# Substitutions in an antibody Fv against a PTS EIIB type-3 domain-containing protein

The target was a PTS EIIB type-3 domain-containing protein: MNRNKPKIAEQSPKKIFLFDMIFSLISSDGLLQTQRLERKLTHFFQKAQKNVSVKVYDSSQIDKEAKRADILLLTPLLGYAKDKIESQFPEIPVFVISKEEYGTLDVEKIVEKLGTLYK

The starting Fv, with VH and VL each numbered sequentially: VH: EVQLVQSGAEVKKPGESLKISCKGSGYIKKNDLMGWVRQMPGKGLEWMGDIDPEIGETTYSEKFKVQVTISADKSISTAYLQWSSLKASDTAMYYCARWGRNPPFTPGKVADYWGQGTLVTVSS VL: DIVMTQTPLSLSVTPGQPASISCRSSQSLVNFFDDNLLHWYLQKPGQSPQLLIYKASNRASGVPDRFSGSGSGTDFTLKISRVEAEDVGVYYCSQTLQTPYTFGQGTKVEIK

Backbone model:
């Protein structure tokens, strides 16, 4: 019975870009774990009713893609690059996921750390 | 239902050591923090610090960092607050509280369950 | 440290009348996810604190609907639409945006 509902004005989601080593995204084990992490993060924000998107990129895409993010998440294997990435994108917060968080897919702890950011 | 049960009241002299406890029971969620709050006689509430009992990671208020030690034994769901040398100014009520998500799947933490308090009296 | 300032520090209310408590923070309590990490507790005489309101406006389980929270950023309000005898005690606002977590000074609510 719904006729001309006004189109919901879309507010762009806050963008979290999750970067993994290119070898990990090619290997079946690395792809599975990082993809599982992305899905669990997306599910968490959906249940929390937060307008947040999570996208996975490999390390070769940092220079091209990172500037569009609101937050950069690095898998543990990319942790060595944190300082360089912060220098390249000084206005975008960069977090490294710990080995424990990544291994156990502890999205709640990851989200807590992101929640310490404020405007 | 979560319950936090603290050890009983203490009467001590200055210079003595003390360790008080907070035992959690019931359904306790992963990644909850156990925190300690001081209330001096007739005063307000002061967060002292907390611990993640699963990994042992502590965070202290700078005011209390050198005065107390927070620890946990996850095998018995118990957190501890301890002093190596009490002062009369440590006389206060000490509460433990669980800092968790309420409701689940929401960012942020809140002290949703509190222990009954442990009165510590330090007098010469 | 984030300073939390409550007004008034003491409030005497006729039963059945409304009460309002203000809490101001020294900086915005809004996190990246647009949550206001401001909470309200009641400490009844001789009891432990209990959670009333979390994230500015959400009532904790079992809290009567006469309690409501509002505000955002740095300016927050707790309202009691009709004060009852069981509502006496000290009300605290608190922030969990960053450590150290901090509380307001407390507002003592009494019945006239």
């Amino acid at each position: 019975m719904n006729r001309n509902k006004p189109k919901i004005a879309e507010q762009s989601p806050k963008k979290i870009f999750l970067f993994d080593m290119i070898f990990s995204l090619i290997s079946s084990d690395g792809l599975l774990q990082t993809q599982r992490l992305e899905r669990k993060l997306t599910h968490f924000f959906q249940k929390a009713q937060k307008n947040v998107s999570v996208k996975v990129y490999d390390s070769s895409q940092i220079d091209k893609e990172a500037k569009r993010a609101d937050i950069l998440l690095l898998t543990p294997l990319l942790g060595y690059a944190k300082d360089k990435i912060e220098s390249q994108f000084p206005e975008i917060p960069v977090f490294v996921i710990s080995k424990e968080e990544y291994g156990t897919l502890d999205v709640e702890k990851i989200v807590e750390k992101l929640g310490t950011l404020y405007k | 239902e979560v319950q936090l049960v603290q050890s009983g009241a203490e009467v001590k002299k200055p210079g003595e050591s003390l360790k008080i406890s907070c035992k959690g029971s019931g359904y306790i969620k992963k990644n909850d923090l156990m925190g300690w709050v001081r209330q001096m006689p007739g005063k307000g509430l002061e967060w002292m610090g907390d611990i993640d009992p699963e990994i042992g990671e502590t965070t202290y208020s700078e005011k209390f960092k050198v005065q107390v030690t927070i620890s946990a034994d996850k095998s018995i769901s118990t957190a501890y607050l301890q002093w190596s040398s009490l002062k009369a100014s440590d006389t206060a009520m000490y509460y433990c509280a669980r800092w968790g998500r309420n409701p689940p799947f929401t960012p942020g933490k809140v002290a949703d369950y509190w222990g009954q308090g442990t009165l510590v009296t330090v007098s010469s | 440290d984030i300073v939390m300032t409550q007004t008034p520090l003491s409030l005497s209310v006729t039963p059945g009348q409304p009460a309002s408590i203000s809490c101001r923070s020294s900086q915005s309590l809004v996190n990246f996810f647009d949550d206001n990490l401001l909470h309200w507790y009641l400490q009844k005489p001789g009891q432990s604190p209990q959670l009333l309101i979390y994230k500015a406006s959400n009532r904790a389980s079992g809290v009567p609907d006469r309690f409501s929270g509002s505000g955002s950023g740095t300016d927050f309000t707790l309202k009691i639409s009709r004060v009852e005898a069981e509502d006496v005690g000290v009300y605290y606002c608190s922030q969990t945006l960053q450590t150290p977590y901090t509380f307001g000074q407390g507002t003592k609510v009494e019945i006239k």

Every structure and every effect on binding here was a computational prediction, at best a reasonable guess, and none was measured.

Candidate 1. VL Asn31 went to Asp, VL Phe32 to Leu and VL Asp35 to Val. In CDR-L1, the asparagine had rested on target Gly115 and the aspartate had paired with target Lys50. The phenylalanine had covered target Lys14, Asp70 and Ile71, its backbone hydrogen-bonding to Lys14 and Leu117. With these substitutions, the Fv was predicted to bind far worse than the starting design, which remained the incumbent. No reliable pose emerged, though losing the salt bridge may have contributed.

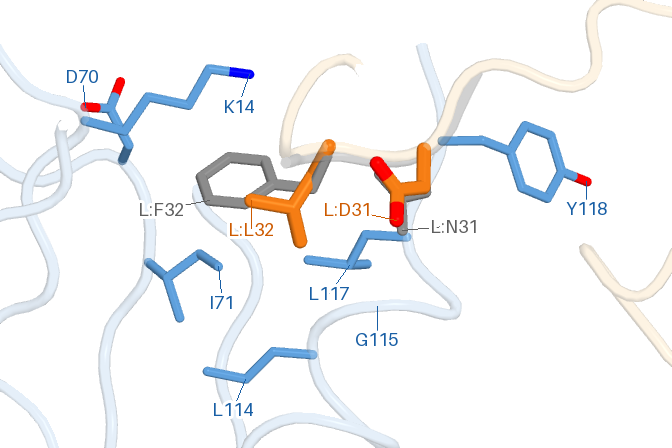
VL Phe32 to Leu and Asn31 to Asp, overlaid on the earlier pose near target Lys14, Ile71 and Gly115, with old side chains gray, new ones orange and target residues blue. Dashes in these pictures mark polar contacts in a single prediction; some don't hold up in repeat predictions, and the text doesn't count them.

Candidate 2. In CDR-H3, VH Phe105 went to Leu and VH Pro107 to Asp. The ring had lain on target Phe44 and Lys47, and the proline on target Phe44 and Val111, all helical residues. Against the incumbent, this variant was modelled as the weaker binder. Its placement was uncertain, but a carboxylate would presumably be costly to bury on so nonpolar a surface.

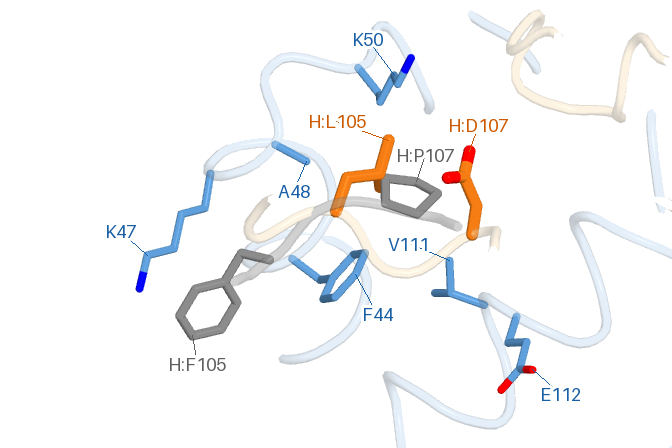
VH Phe105 to Leu and Pro107 to Asp, with target Phe44, Lys47 and Val111.

Candidate 3. VH Phe105 to Val removed the ring from target Phe44 and Lys47, while VH Lys109 to Asp reversed a charge that had paired with target Glu112. The prediction placed the candidate below the incumbent. There was no dependable geometry to inspect; repulsion from the glutamate and reduced packing were both plausible causes.

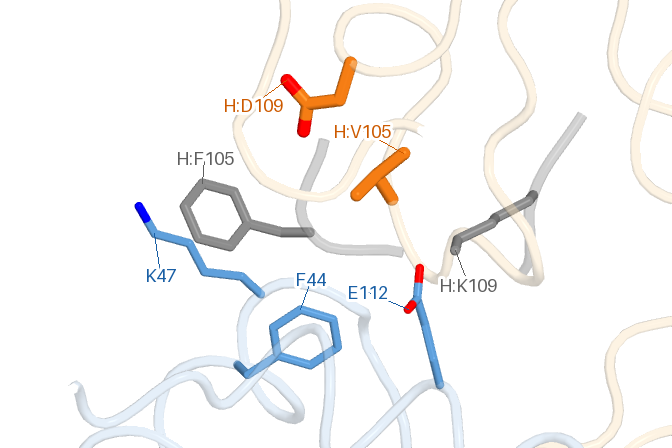
VH Phe105 to Val and Lys109 to Asp, overlaid on the earlier pose beside target Phe44, Lys47 and Glu112.

Candidate 4. VH Asn102, which had no consistent target contact, went to Ile, and VH Phe105, on target Phe44 and Lys47, went to Asn. The computed strength of binding shrank. The complex was poorly defined, but a small amide seemed an unlikely substitute for a broad aromatic face.

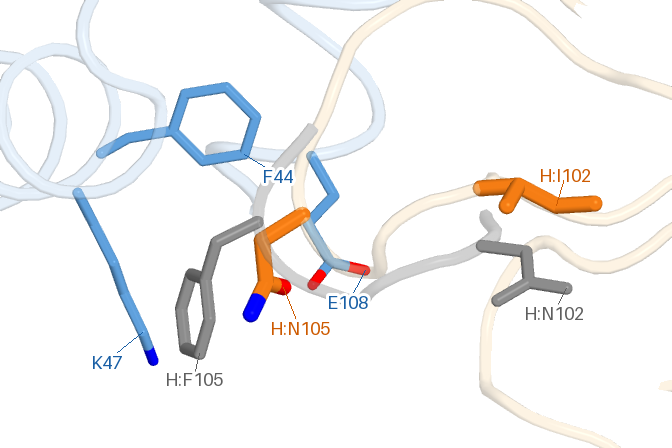
VH Phe105 to Asn and Asn102 to Ile, with target Phe44, Lys47 and Glu108.

Candidate 5. VH Phe105 to Val came with VH Lys30 to Thr and VL Gln27 to Leu. Whereas the ring had sat against target Phe44 and Lys47, the lysine had only grazed target Asp106 and Glu108, and the glutamine target Tyr118. Predicted binding suffered, and the Fv found no convincing position. Since the other sites were peripheral, the missing ring was the likeliest cause, although it was not tested alone.

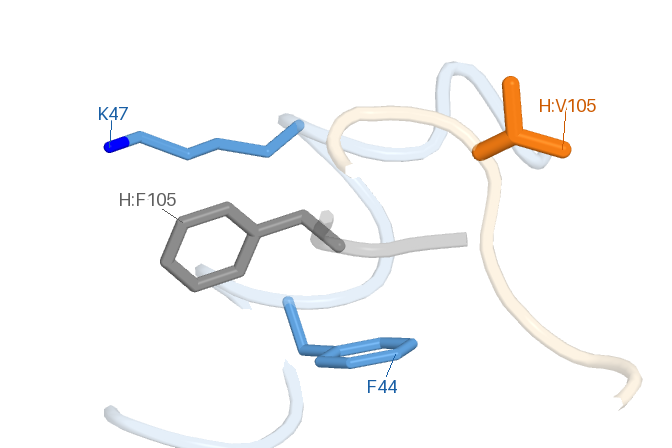
VH Phe105 to Val, overlaid on the earlier pose next to target Phe44 and Lys47.

Candidate 6. VH Arg101 went to His and VL Asn31 to Phe. The arginine had formed a salt bridge with target Glu112 and lain along target Glu108, hydrogen-bonding to its backbone; the asparagine had sat on target Gly115. In the model, the pair appeared to compromise binding severely, leaving no trustworthy pose. Histidine probably lacked the reach and charge of arginine, and a phenyl ring may have crowded the helix at the glycine.

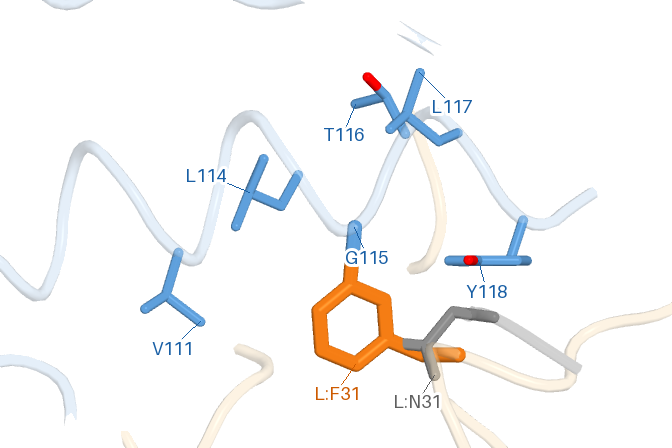
VL Asn31 to Phe, with target Leu114, Gly115 and Thr116.

Candidate 7. VH Pro107, on target Phe44 and Val111, went to Ala, and VL Asp34, paired with target Lys14, went to Thr. With these in place, the Fv was expected to bind about as well as before, and the incumbent stayed. The alanine touched target Val111 and Glu112, the threonine merely brushed target Lys50, and VL Phe32 lost its backbone hydrogen bond to target Lys14. Apparently neither the proline ring nor those polar links to Lys14 were essential.

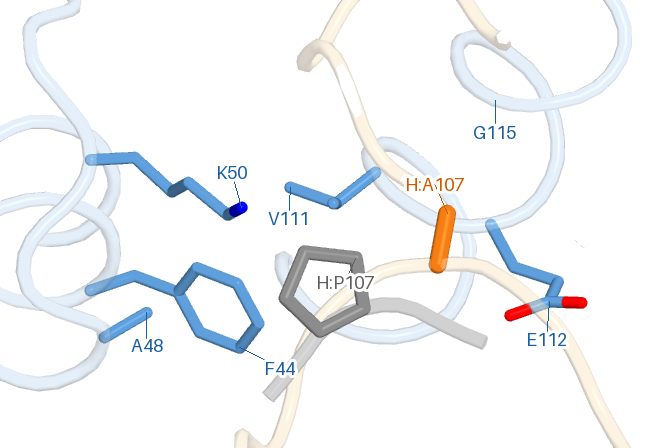
VH Pro107 to Ala, with target Phe44, Val111 and Glu112.

Candidate 8. VH Arg101 went to Ser, VH Phe105 to Val and VL Asp35 to Ile. On the target, the arginine had engaged Glu108 and Glu112, the ring Phe44 and Lys47, and the aspartate Lys50. Compared with the incumbent, this was predicted to be the weaker binder. Its contacts could not be assigned reliably, but giving up charge pairing and aromatic packing together offered a reasonable explanation.

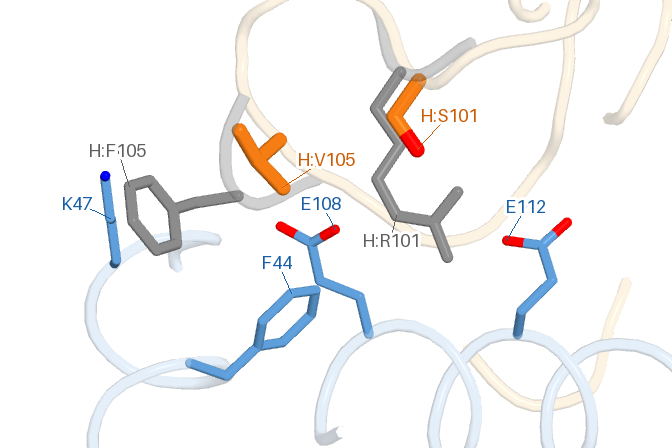
VH Phe105 to Val and Arg101 to Ser, with target Phe44, Lys47, Glu108 and Glu112.

Candidate 9. VH Ile55 went to Leu and VH Pro107 to Ile. The former had skimmed target Glu100 and Lys109 from CDR-H2, and the latter had rested on target Phe44 and Val111. The computation put this candidate far above the starting design, and it became the incumbent. VH Leu55 settled against target Lys109, while VH Ile107 kept the proline's partners and also reached target Phe45 and Lys50. Better filling of the nonpolar space between helices probably helped, though the substitutions' shares were not separated.

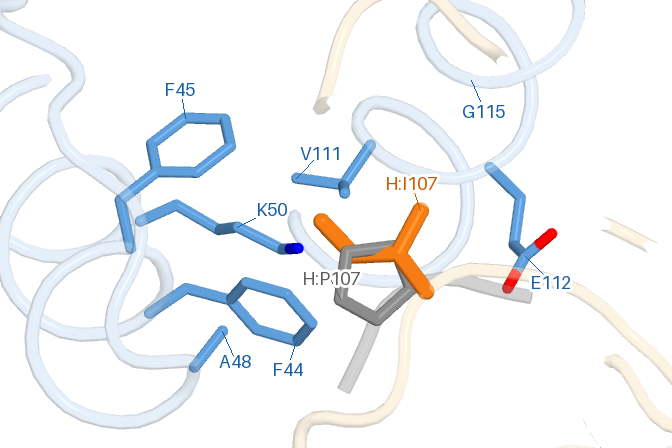
VH Pro107 to Ile, with target Phe44, Phe45, Lys50 and Val111.

Candidate 10. VH Phe105 went to Asp and VH Ile107 back to Pro. In the incumbent, the ring had covered target Phe44, Lys47 and Ala48, and the isoleucine target Phe44, Phe45, Lys50 and Val111. Modelled binding strength fell sharply. The aspartate touched only target Lys47, and the proline only target Phe44 and Val111. Placing an acid beside a lysine evidently did not repay the lost hydrophobic packing.

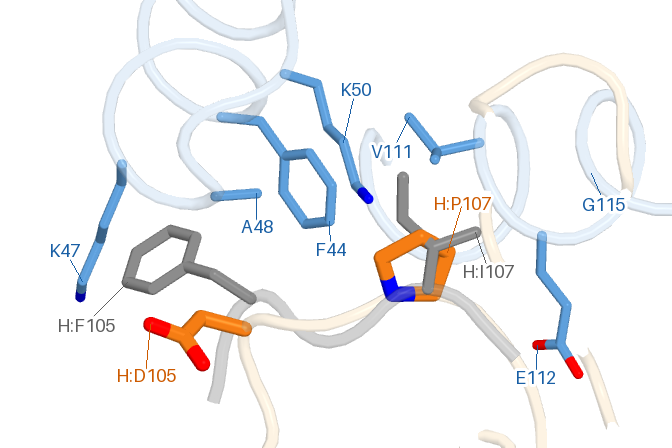
VH Ile107 to Pro and Phe105 to Asp, with target Phe44, Lys47, Ala48 and Val111.

Candidate 11. VH Ile107 to Asp put a charge at the site facing target Phe44, Phe45, Lys50 and Val111, and VL Leu97 to Val shortened a CDR-L3 residue that had leaned on target Tyr118. Expected binding suffered badly, and no pose was credible. As in candidate 2, burying an aspartate was a likely penalty, possibly compounded here by poorer contact with the tyrosine.

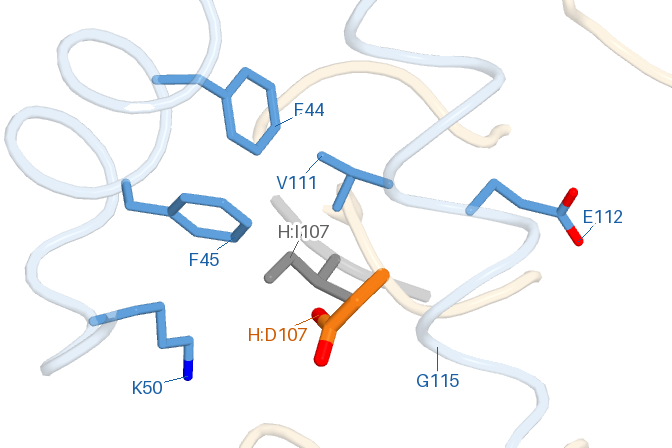
VH Ile107 to Asp, with target Phe44, Phe45, Lys50 and Val111.

Candidate 12. VL Val30 and VL Phe33 each went to Tyr. The valine had scarcely reached target Tyr118, whereas the phenylalanine had nestled among target Phe45, Lys50, Val52, Leu114 and Gly115, its backbone hydrogen-bonding to Lys50. By the prediction, the changes appeared to weaken binding. VL Tyr30 met target Arg3, and VL Tyr33 stayed in the pocket, hydrogen-bonding to the backbone of target Val111. However, the bond to Lys50 disappeared, VL Phe32 let go of target Leu117, and VL Leu97 left target Tyr118. Accommodating the tyrosines may have displaced their neighbours.

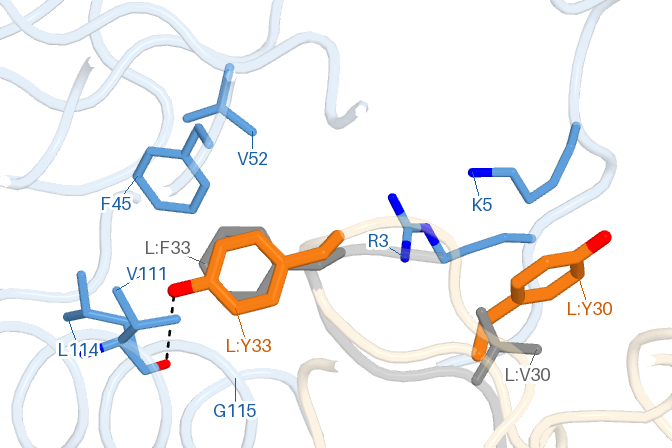
VL Phe33 to Tyr and Val30 to Tyr, with target Arg3, Phe45, Val111 and Leu114.

Candidate 13. VH Asn31 went to Glu, VH Asp52 to Asn and VH Ile107 to Met. On the target, these had respectively hydrogen-bonded to Asp106, paired with Lys109, and contacted Phe44, Phe45, Lys50 and Val111. So altered, the Fv was predicted to bind worse than the incumbent. VH Glu31 lay against the like-charged target Glu108, VH Asn52 had no lasting partner, and the methionine retained only target Val111. Any of these could have contributed.

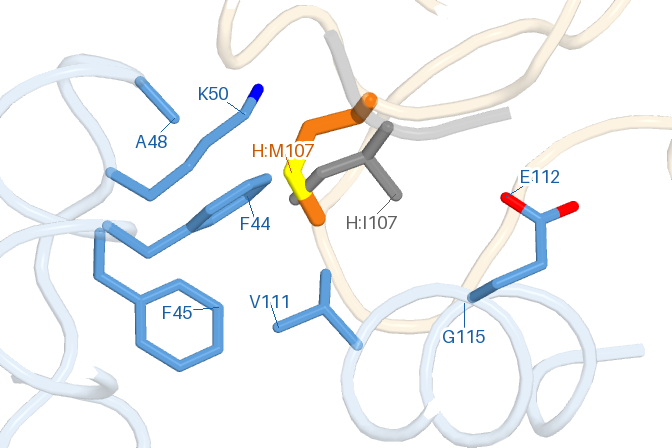
VH Ile107 to Met, with target Phe44, Phe45, Lys50 and Val111.

Candidate 14. VH Leu55, against target Lys109, went to Phe, and VH Ile107, among target Phe44, Phe45, Lys50 and Val111, went to Leu. Beside the incumbent, this variant was computed to be the weaker binder. The new ring lay on target Glu100, and VH Leu107 kept only target Phe44 and Lys50. VH Arg101 also lost its salt bridges to target Glu108 and Glu112. Since leucine and isoleucine are isomers, shape may have mattered, though the ring could equally have shifted the interface.

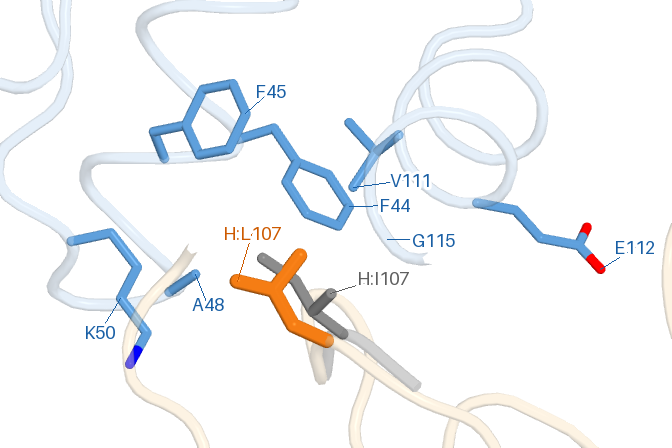
VH Ile107 to Leu, with target Phe44, Phe45, Lys50 and Val111.

Candidate 15. VH Leu55 went back to Ile, VH Phe105 to Tyr and VL Phe32 to Leu. The first had touched target Lys109, the second target Phe44, Lys47 and Ala48, and the third target Lys14, Asp70, Ile71 and Leu117. The prediction placed this candidate above the incumbent, which it replaced. VH Tyr105 kept the ring's contacts and added target His43. VL Leu32 left target Lys14 and Asp70, held Ile71 and Leu117 and reached Lys119, while VL Phe33 also gained target Ile71. This packing may have outweighed several apparent costs: VH Ile55 only grazed the target, VH Ile107 left target Phe44, VH Arg101 lost its salt bridge to target Glu108, and VL Lys55 approached target Lys50. No single substitution could be credited.

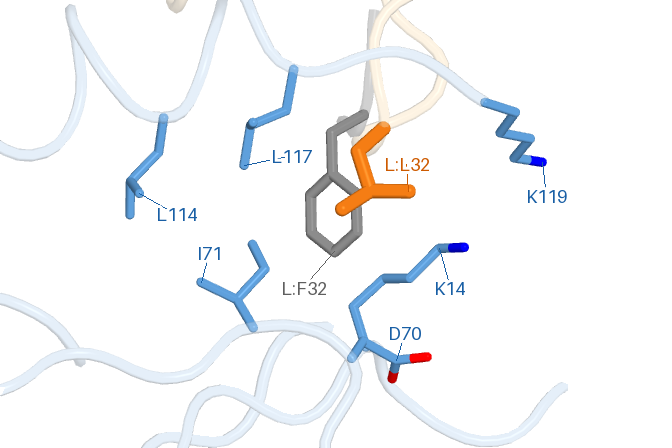
VL Phe32 to Leu, with target Lys14, Ile71, Leu117 and Lys119.

Candidate 16. VH Lys29 went to Tyr and VL Tyr101 to Ile; neither had made a persistent target contact. Predicted binding strength dropped steeply from the incumbent's. The new residues made none either, yet VH Asp52 lost its salt bridge to target Lys109, VH Tyr105 left target Phe44 and Lys47, and VL Leu32 met target Phe95. Direct contacts did not explain this; perhaps one of the original residues had supported the loops or the pairing of VH with VL.

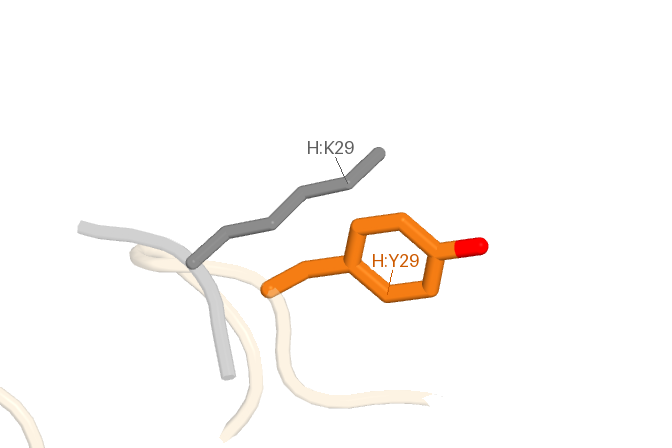
VH Lys29 to Tyr, with no target residue near enough to be drawn.

Candidate 17. VH Ile107 went to Val, VL Val30 to Leu and VL Leu32 back to Phe. The isoleucine had contacted target Phe45, Lys50 and Val111, the valine had brushed target Tyr118, and the leucine had lain on target Ile71, Leu117 and Lys119. In the model, the combination appeared to compromise binding. VH Val107 reached only target Val111, and VL Leu30 remained peripheral. VL Phe32 regained target Lys14, but VL Phe33 lost target Ile71 and VL Asn31 its hydrogen bond to target Gly115. Valine was plausibly too short, and the restored ring may have unsettled CDR-L1.

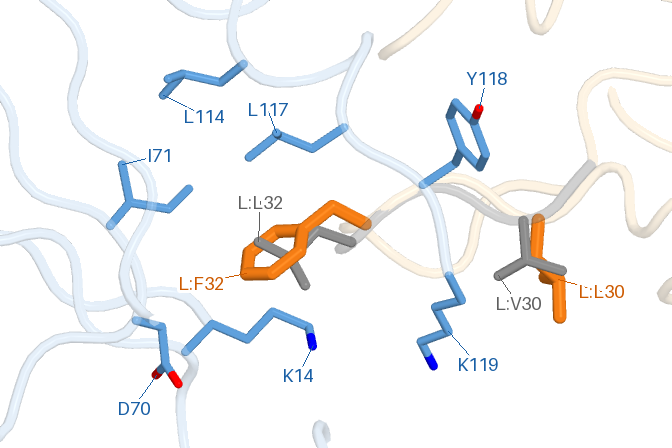
VL Leu32 to Phe and Val30 to Leu, with target Lys14, Ile71, Leu117 and Tyr118.

The best design overall was candidate 15, which differed from the start by VH Phe105 to Tyr, VH Pro107 to Ile and VL Phe32 to Leu. It was predicted to bind far better than the starting Fv, with moderate confidence in the interface.

Its sequence was: VH: EVQLVQSGAEVKKPGESLKISCKGSGYIKKNDLMGWVRQMPGKGLEWMGDIDPEIGETTYSEKFKVQVTISADKSISTAYLQWSSLKASDTAMYYCARWGRNPPYTIGKVADYWGQGTLVTVSS VL: DIVMTQTPLSLSVTPGQPASISCRSSQSLVNLFDDNLLHWYLQKPGQSPQLLIYKASNRASGVPDRFSGSGSGTDFTLKISRVEAEDVGVYYCSQTLQTPYTFGQGTKVEIK

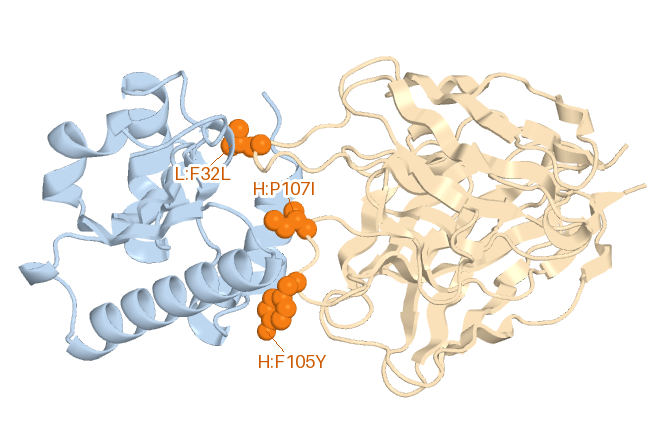
The whole final complex, with the target pale blue, the binder pale orange and side chains that differ from the start as orange spheres.

The predictions favored a closely fitted hydrophobic centre built from CDR-H3 and CDR-L1, although every preference was inferred from combined substitutions. At VH 105 they favored an aromatic ring along target Phe44, Lys47 and Ala48, with tyrosine also reaching His43. At VH 107 they favored isoleucine, spanning target Phe45, Lys50 and Val111 as leucine, methionine and valine did not. VL Phe33 occupied the pocket around target Phe45, Val52 and Leu114, with leucine beside it at VL 32. That leucine also appeared in candidate 1, so its value probably depended on keeping VL Asn31 against target Gly115, VL Asp35 against target Lys50, or both.

Around this centre, the favored design kept complementary partners: VH Asn31 for target Asp106, VH Asp52 for target Lys109, VH Arg101 and VH Lys109 near target Glu108 and Glu112, and VL Leu97 on target Tyr118. The salt bridge from VL Asp34 seemed dispensable. The predictions argued against nonaromatic residues at VH 105, acids in the hydrophobic centre or facing the target's glutamates, and bulk at VL 31. They also cautioned against treating VH Lys29 and VL Tyr101 as free to change merely because they lacked steady contact with the target.